Engineer: Which surface of the target, a DsrE family protein from Pseudomonadota, does this nanobody cover?

The target sequence is: MNLLFIVSTPGAGRLLKSLAAACKRKGTRWSCFFTNDGVSILAEPGMEDLSCCAQRVVVCEHSWARFMGDKPCPVELGSQTQNSIMVGEADRIVSL

The starting nanobody is: EVQLVESGGGVVQPGGSLRLSCAASGFPLSNDQLYWYRQAAGIERELIASINTGGKPSYVDSVKGRFTISRDNSENTMYLQMNSLRAEDTGLYYCARRPVSSSSLALSRLYWGQGTLVTVSS

Predicted starting complex, target first:
């Protein structure tokens, strides 16, 4: 089973950490895609730990530029094609 | 063998300059997102600059205007030009890469070099 978390709101960081911990306990493969205001979560302390446990962590390059400007992105920057591939390969999608 | 090797660290006076290099062997850098991190004593490792596959750089505010990240795919090397160095720039500087893959099932993570020490002191 491959879960995809689409994170589009800035307040979802704690919930995402809880869901990631549940996936680790169950051995569930999971990935994240950050978009819109949700991209700002990556600047929060402790978010670096997500990339060590996730299959893949990607941020929308347009959303990053829009909300974070020219700051360096700590995770993979992704195109719209990469977004579509991640959605198409997921068994379940959870919007946050 | 696959390696990232940093070089160019050293001791420099405040206001001085250094150029760090990150040479890759065993794989091409051209399809990787590339990064410089630094770690001062007692502090978590921090991301300071990045450069994407198309060569677009990004910087944190504390180094913007003073540091320049670049890549030379023909030499399979990334650089960090550090100007106007300050005492707070002292630390261990790491290069890192994130391979880009079209598959969402591929593991995506950073691969690190060994670090090169930069000391800015009077």
């Amino acid at each position: 089973m491959n879960l995809l978390f689409i994170v589009s709101t800035p307040g979802a960081g704690r919930l995402l950490k809880s869901l990631a911990a549940a996936c680790k306990r169950k051995g569930t493969r999971w990935s994240c895609f950050f978009t819109n205001d949700g991209v700002s979560i990556l600047a929060e302390p402790g978010m670096e730990d997500l990339s060590c446990c996730a299959q893949r962590v990607v941020v929308c390059e347009h959303s990053w530029a829009r909300f974070m400007g020219d700051k360096p992105c700590p995770v993979e920057l992704g195109s719209q094609t990469q977004n579509s591939i991640m959605v198409g390969e997921a068994d379940r999608i959870v919007s946050l | 063998e696959v390696q990232l090797v940093e070089s160019g660290g050293g001791v420099v006076q405040p206001g001085g300059s250094l150029r760090l290099s990150c040479a890759a062997s065993g794989f091409p850098l051209s399809n990787d997102q590339l990064y410089w991190y630094r770690q001062a004593a007692g502090i978590e490792r921090e991301l300071i600059a990045s450069i994407n596959t198309g060569g677009k750089p990004s910087y944190v505010d504390s180094v913007k205007g003073r540091f320049t990240i670049s890549r030379d795919n023909s030499e399979n090397t990334m650089y960090l030009q550090m100007n106007s160095l300050r005492a707070e720039d002292t630390g261990l500087y790491y290069c890192a890469r994130r391979p880009v893959s079209s598959s969402s099932l591929a593991l995506s993570r950073l691969y690190w070099g060994q670090g090169t020490l930069v000391t800015v002191s009077s």

Analyst: It covers the target's loop from D70 to V75, the adjoining strand residue E76, the Q55 and R56 pair, and a helix bearing M86 and E89. Numbering runs sequentially along each chain, without an antibody scheme. Every structure and effect here comes from a computed prediction of the interface, not from measurement.

Engineer: How does the nanobody fare with N52T+S58A+S104A?

Analyst: It outperforms the start in silico, so all three replacements carry forward. In CDR2, T52 grazes target L77, and A58 rests on target P72 as serine did. In CDR3, A104 packs against target E89, giving up hydrogen bonds to it and contact with M86. Binder Q33 also gains packing on target L77. No single replacement can take the credit.

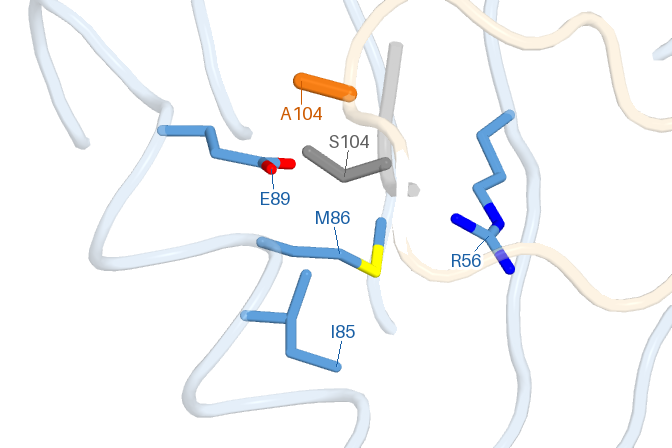
S104A near target R56, I85, M86 and E89, with the old side chain gray, the new one orange and target residues blue. Only one of the repeated predictions is pictured each time, with dashes for its possible hydrogen bonds; the text goes by what most predictions agree on, which may be fewer bonds.

Engineer: What about Y35F+Y59L+R98E on top of that?

Analyst: The calculation strongly disfavors it and finds no reliable pose. Binder R98, in CDR3, normally hydrogen-bonds to the backbone of target P74 and lies against V75 and E76. A glutamate there plausibly repels E76, though the two lightly touching binder tyrosines change too.

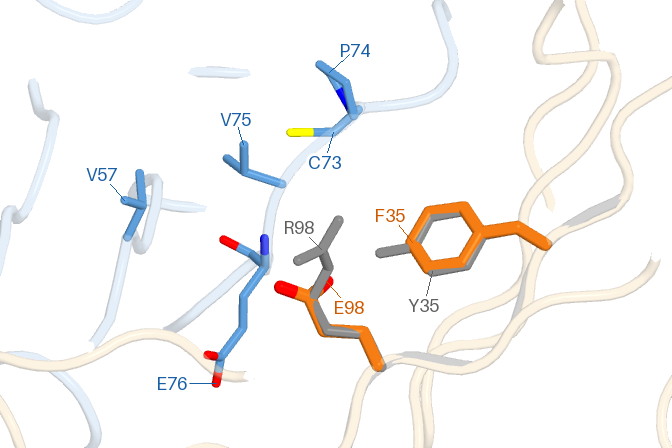
R98E and Y35F laid onto the earlier pose, near target C73, P74, V75 and E76.

Engineer: And S103P+S108Q, both in CDR3?

Analyst: That design underperforms in silico. Binder S108 pairs backbones with target Q55 and hydrogen-bonds to E76, while glutamine keeps only the packing on target R56. Binder P103 has no lasting contact, and S101 and A104 lose theirs, suggesting a shifted loop. New hydrogen bonds from binder Q33 and Y35 do not make up for it.

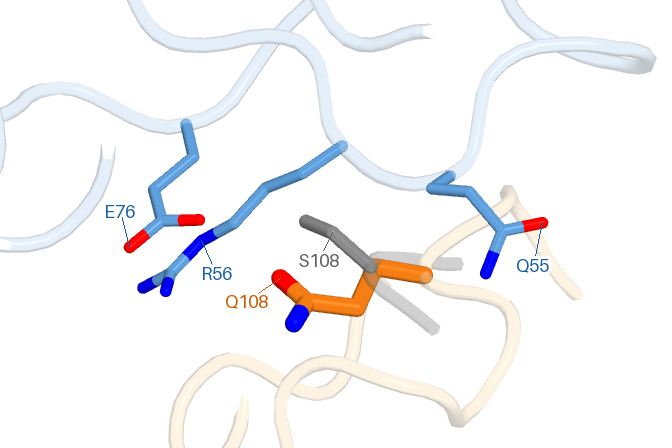
S108Q beside target Q55, R56 and E76.

Engineer: How does Y35V+S102R compare?

Analyst: It is heavily disfavored, with no dependable modelled complex. Beforehand, Y35 in CDR1 only brushes target C73 and V75, and S102 in CDR3 only brushes target I85. Such light contacts do not explain so large a drop.

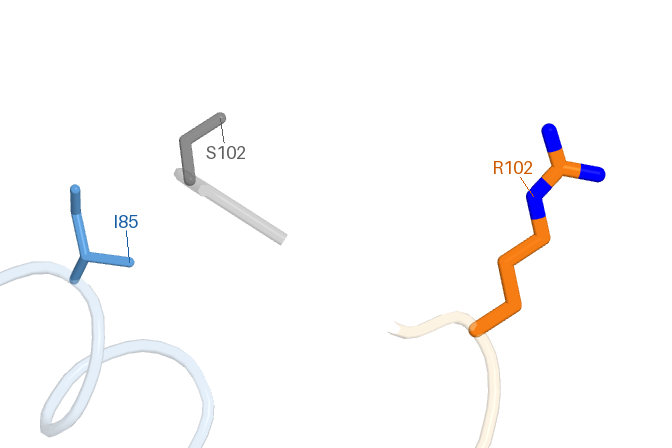
S102R laid onto the earlier pose, beside target I85.

Engineer: What does K56R+L107H do?

Analyst: The calculation favors it, making it the best design so far. In CDR2, binder R56 just reaches target E61, where lysine has no stable contact. In CDR3, H107 trades leucine's packing on target Q55 for a light touch on A54 and Q55. Charge attraction to E61 may help, but the two effects are not separated.

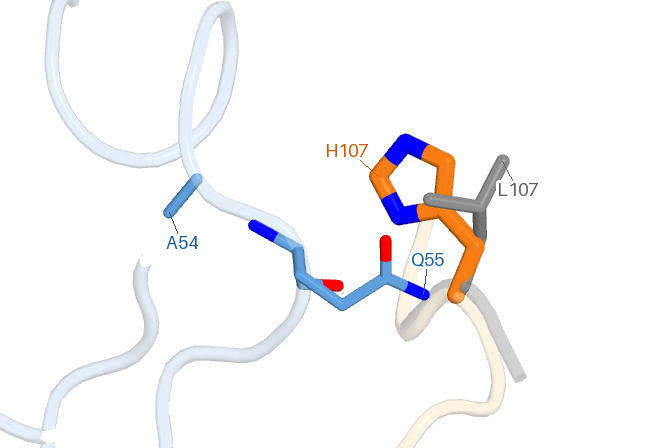
L107H beside target A54 and Q55.

Engineer: Suppose that design takes S50T+S108I?

Analyst: It underperforms in silico. T50 in CDR2 sits more firmly on target P72, but binder I108, while packing on target R56, loses the hydrogen bonds to Q55 and E76. A branched, nonpolar side chain may fit poorly where the backbones approach so closely.

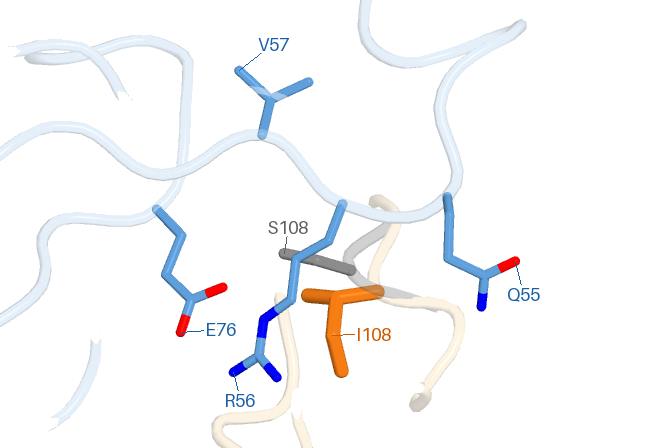
S108I among target Q55, R56, V57 and E76.

Engineer: What about V100K+A104F in CDR3?

Analyst: This pair is disfavored by the calculation. Binder K100 loses valine's packing on target E76. In the best design so far, A104 nestles against target I85, M86 and E89, with a backbone hydrogen bond to E89. Phenylalanine merely skims E89, perhaps for lack of room.

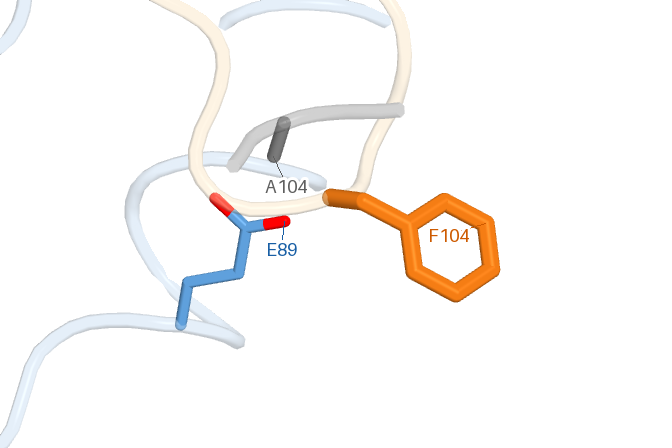
A104F near target E89, with the old binder laid onto the new pose.

Engineer: And A104Y by itself?

Analyst: It underperforms in silico, and here the cause is a single position. Tyrosine still packs on target E89 but loses I85, M86 and the backbone hydrogen bond. The likely reading is that a small side chain lets CDR3 lie close to this helix, while a ring holds it away.

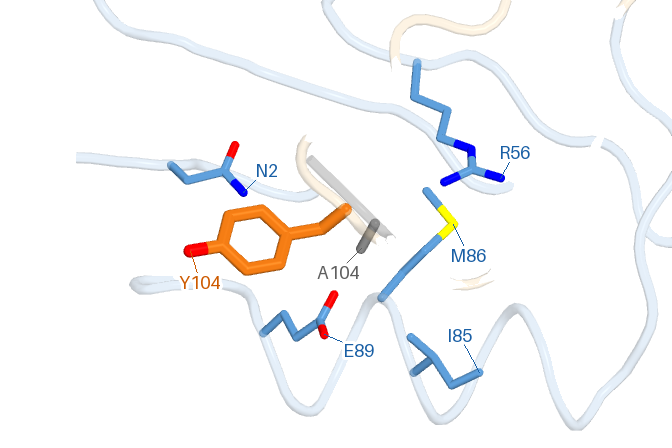
A104Y among target N2, R56, I85, M86 and E89.

Engineer: How does Y35W+S50W+A104T come out?

Analyst: It underperforms by a wide margin, and its predicted pose is unreliable. Binder Y35 and S50 both lightly touch the target loop around C73, so two tryptophans could crowd it. Threonine also adds bulk where binder A104 meets the helix. Any of the three may contribute.

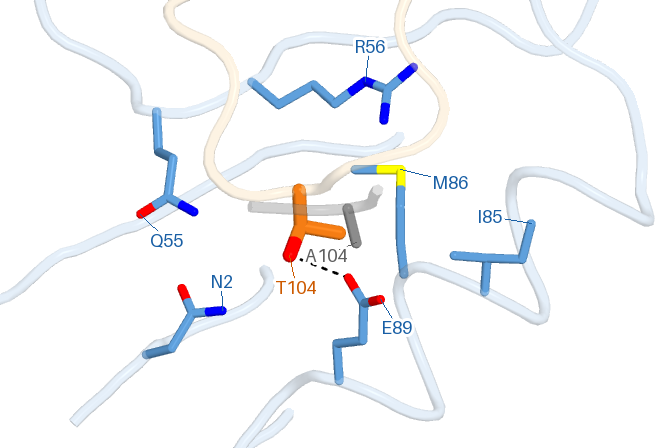
A104T with target R56, I85, M86 and E89 nearby.

Engineer: What happens with Y35F+Y59R+S108T?

Analyst: The calculation sharply disfavors it. R59 in CDR2 loses tyrosine's backbone pairing with target D70, and binder F35 brushes only target C73. Binder T108 keeps the backbone bond to target Q55 but not the bond to E76. A salt bridge does form between binder R56 and target E61. Every design replacing Y35 falls far, hinting that this tyrosine matters, although it never changes alone.

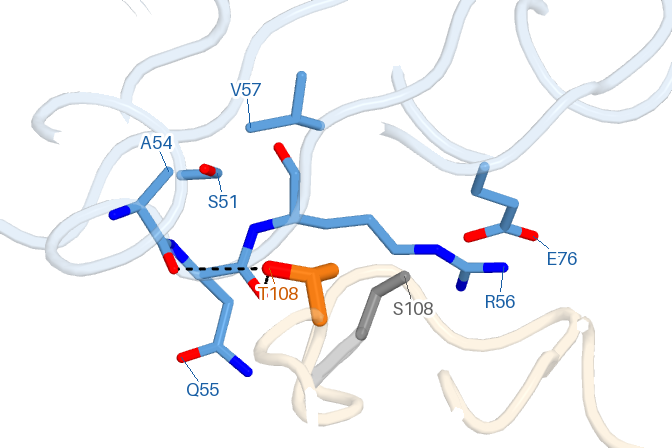
T108 replacing S108 near target Q55, R56 and E76.

Engineer: And P57T+A106P+H107P?

Analyst: In silico, it underperforms the best design so far. Binder position 57 has no persistent contact either way. In CDR3, A106 makes a backbone hydrogen bond to target Q55, whereas both prolines only graze that residue, and binder A104 loses target I85. Proline lacks an amide hydrogen and restricts the backbone, which may distort this stretch.

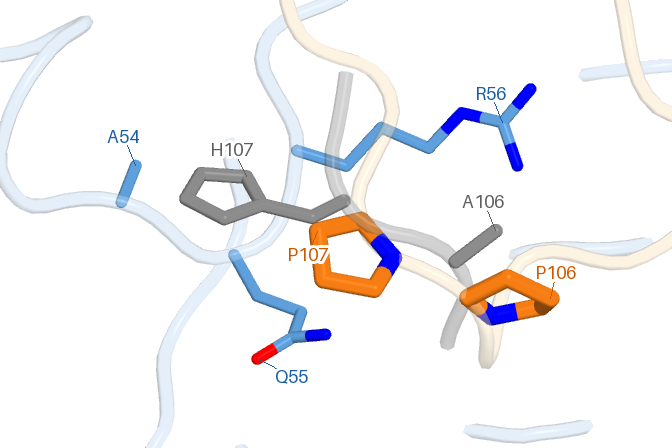
H107P and A106P beside target A54, Q55 and R56.

Engineer: Where does Q33E+H107P rank?

Analyst: It is disfavored by the calculation. Q33 in CDR1 lies against target E76 and L77 and hydrogen-bonds to the L77 backbone, while glutamate hardly reaches them. It lacks glutamine's donor group and brings negative charge near E76, a plausible mismatch. Binder P107, again only skimming target Q55, may share the blame.

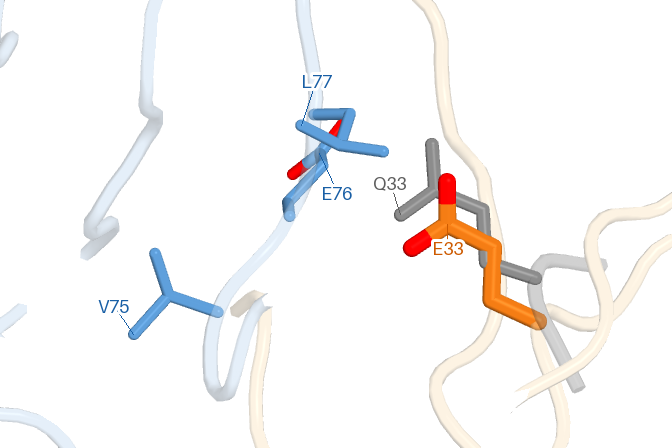
Q33E beside target V75, E76 and L77.

Engineer: What about T52L+A104S+H107A?

Analyst: That combination underperforms in silico. Binder L52 packs on target L77, but binder Q33 loses its own packing there, so they may compete. Binder S104 adds a hydrogen bond to target E89, and A107 keeps only a faint contact with target Q55. An extra hydrogen bond does not guarantee a higher rank.

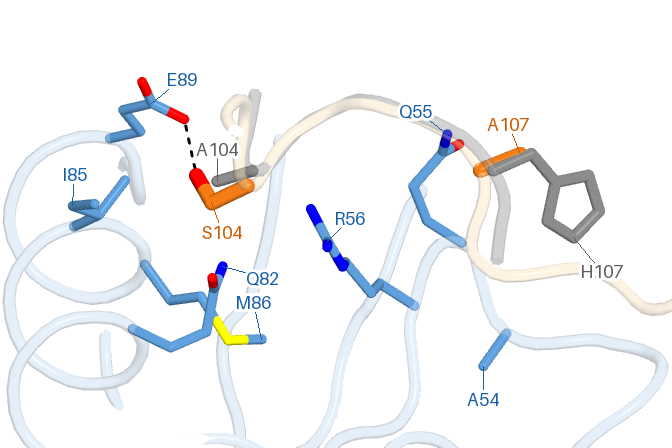
A104S and H107A near target A54, Q55, I85, M86 and E89.

Engineer: And L105F alone?

Analyst: It outperforms the best design so far in silico and is carried forward. Leucine at this CDR3 position offers only a backbone hydrogen bond to target Q55. Phenylalanine keeps it and settles against target N2, S31, M86, E89 and A90, while binder A104 gains a backbone bond to target R56. The broad ring appears to fill a space between strands and helix that leucine leaves open.

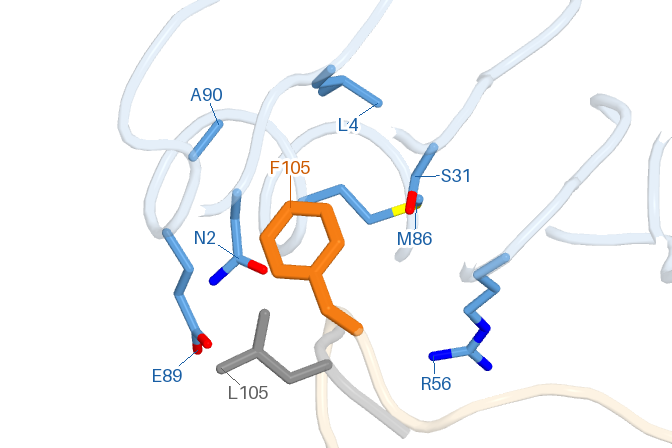
L105F among target N2, L4, S31, M86, E89 and A90.

Engineer: From there, what does Y59M+S101E do?

Analyst: The calculation disfavors it. Binder M59 loses the backbone pairing with target D70, while E101 retains serine's backbone bond to target R56. Nearby CDR3 contacts rearrange, with F105 leaving target M86 and reaching L3 and R29. The contacts do not single out either replacement.

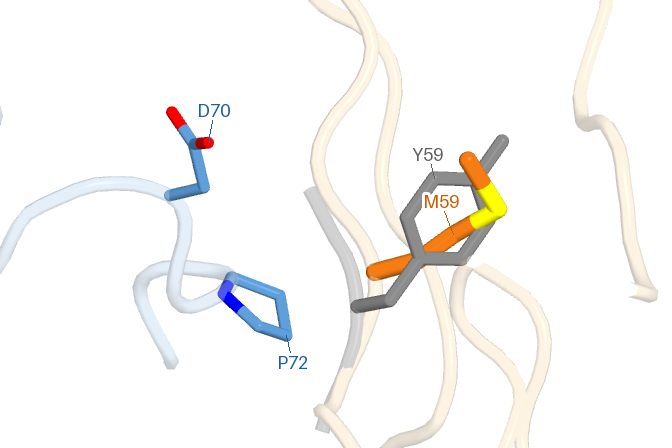
Y59M beside target D70 and P72.

Engineer: How about A58D+A106N?

Analyst: It underperforms severely in silico, leaving no trustworthy pose. Binder A58 rests on target P72, so aspartate would put a charge against a nonpolar ring and near acidic D70. That is a plausible cause, but binder A106, lightly touching target Q55 and R56, changes as well.

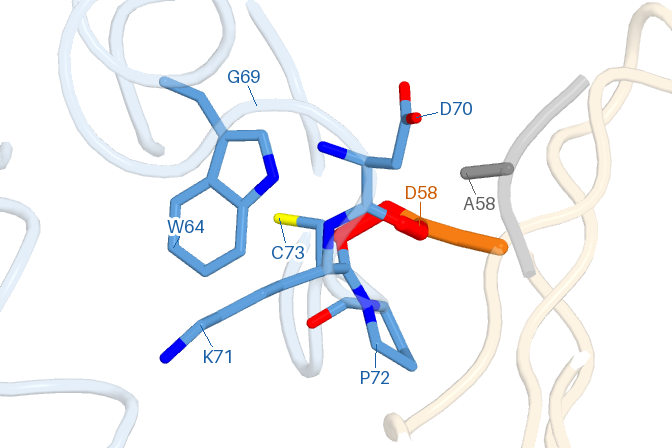
A58D laid onto the earlier pose, near target W64, D70, K71 and P72.

Engineer: And Y59I+H107L?

Analyst: This design is favored by the calculation, and both replacements stay. Binder L107 packs on target Q55, as histidine does by this stage. Binder I59 only brushes target D70 and P72, without the backbone pairing, and S108 loses its bond to target E76. The contacts do not explain the gain, but they suggest that neither hydrogen bond is essential.

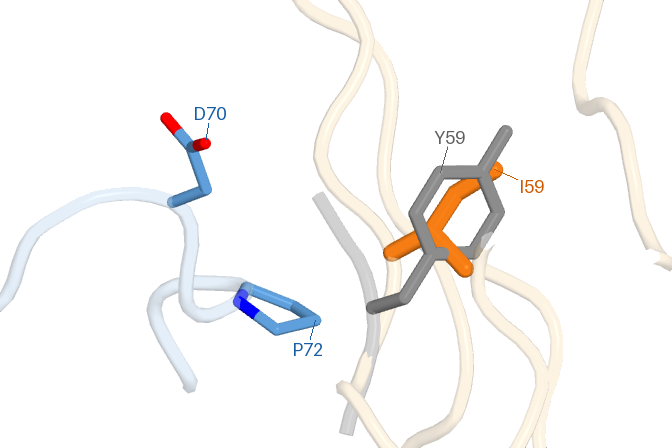
Y59I beside target D70 and P72.

Engineer: Which design ranks highest overall?

Analyst: The one carrying N52T+K56R+S58A+Y59I+S104A+L105F, with position 107 back at leucine. It far outperforms the start in silico, and its predicted interface is moderately confident.

Its sequence is: EVQLVESGGGVVQPGGSLRLSCAASGFPLSNDQLYWYRQAAGIERELIASITTGGRPAIVDSVKGRFTISRDNSENTMYLQMNSLRAEDTGLYYCARRPVSSSAFALSRLYWGQGTLVTVSS

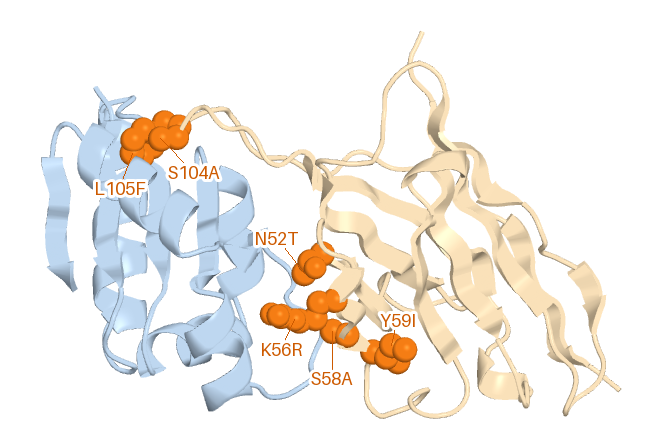
The whole final complex, with the target pale blue, the binder pale orange and side chains differing from the start as orange spheres.

Engineer: So what does this target want from a binder?

Analyst: The predictions favor a CDR3 whose backbone hydrogen-bonds to target Q55 and R56, through binder positions 101, 103, 104, 105 and 108. They favor a small alanine at 104 against the helix and phenylalanine at 105 beside it, the two preferences backed by single replacements. Serine appears to suit 108, while 107 accepts leucine or histidine.

Around target P74 to L77, the favored designs keep binder Q33, Y35, R98 and V100. Target P72 is covered by nonpolar binder L47, A58 and V60, and the positive binder residues R56 and K64 form modelled salt bridges with target E61 and D70.

The predictions disfavor aromatic bulk at binder 104. With less certainty, because the replacements come in groups, they also disfavor acidic side chains at 33, 58 and 98, larger residues at 108, prolines at 103, 106 or 107, and the loss of Y35.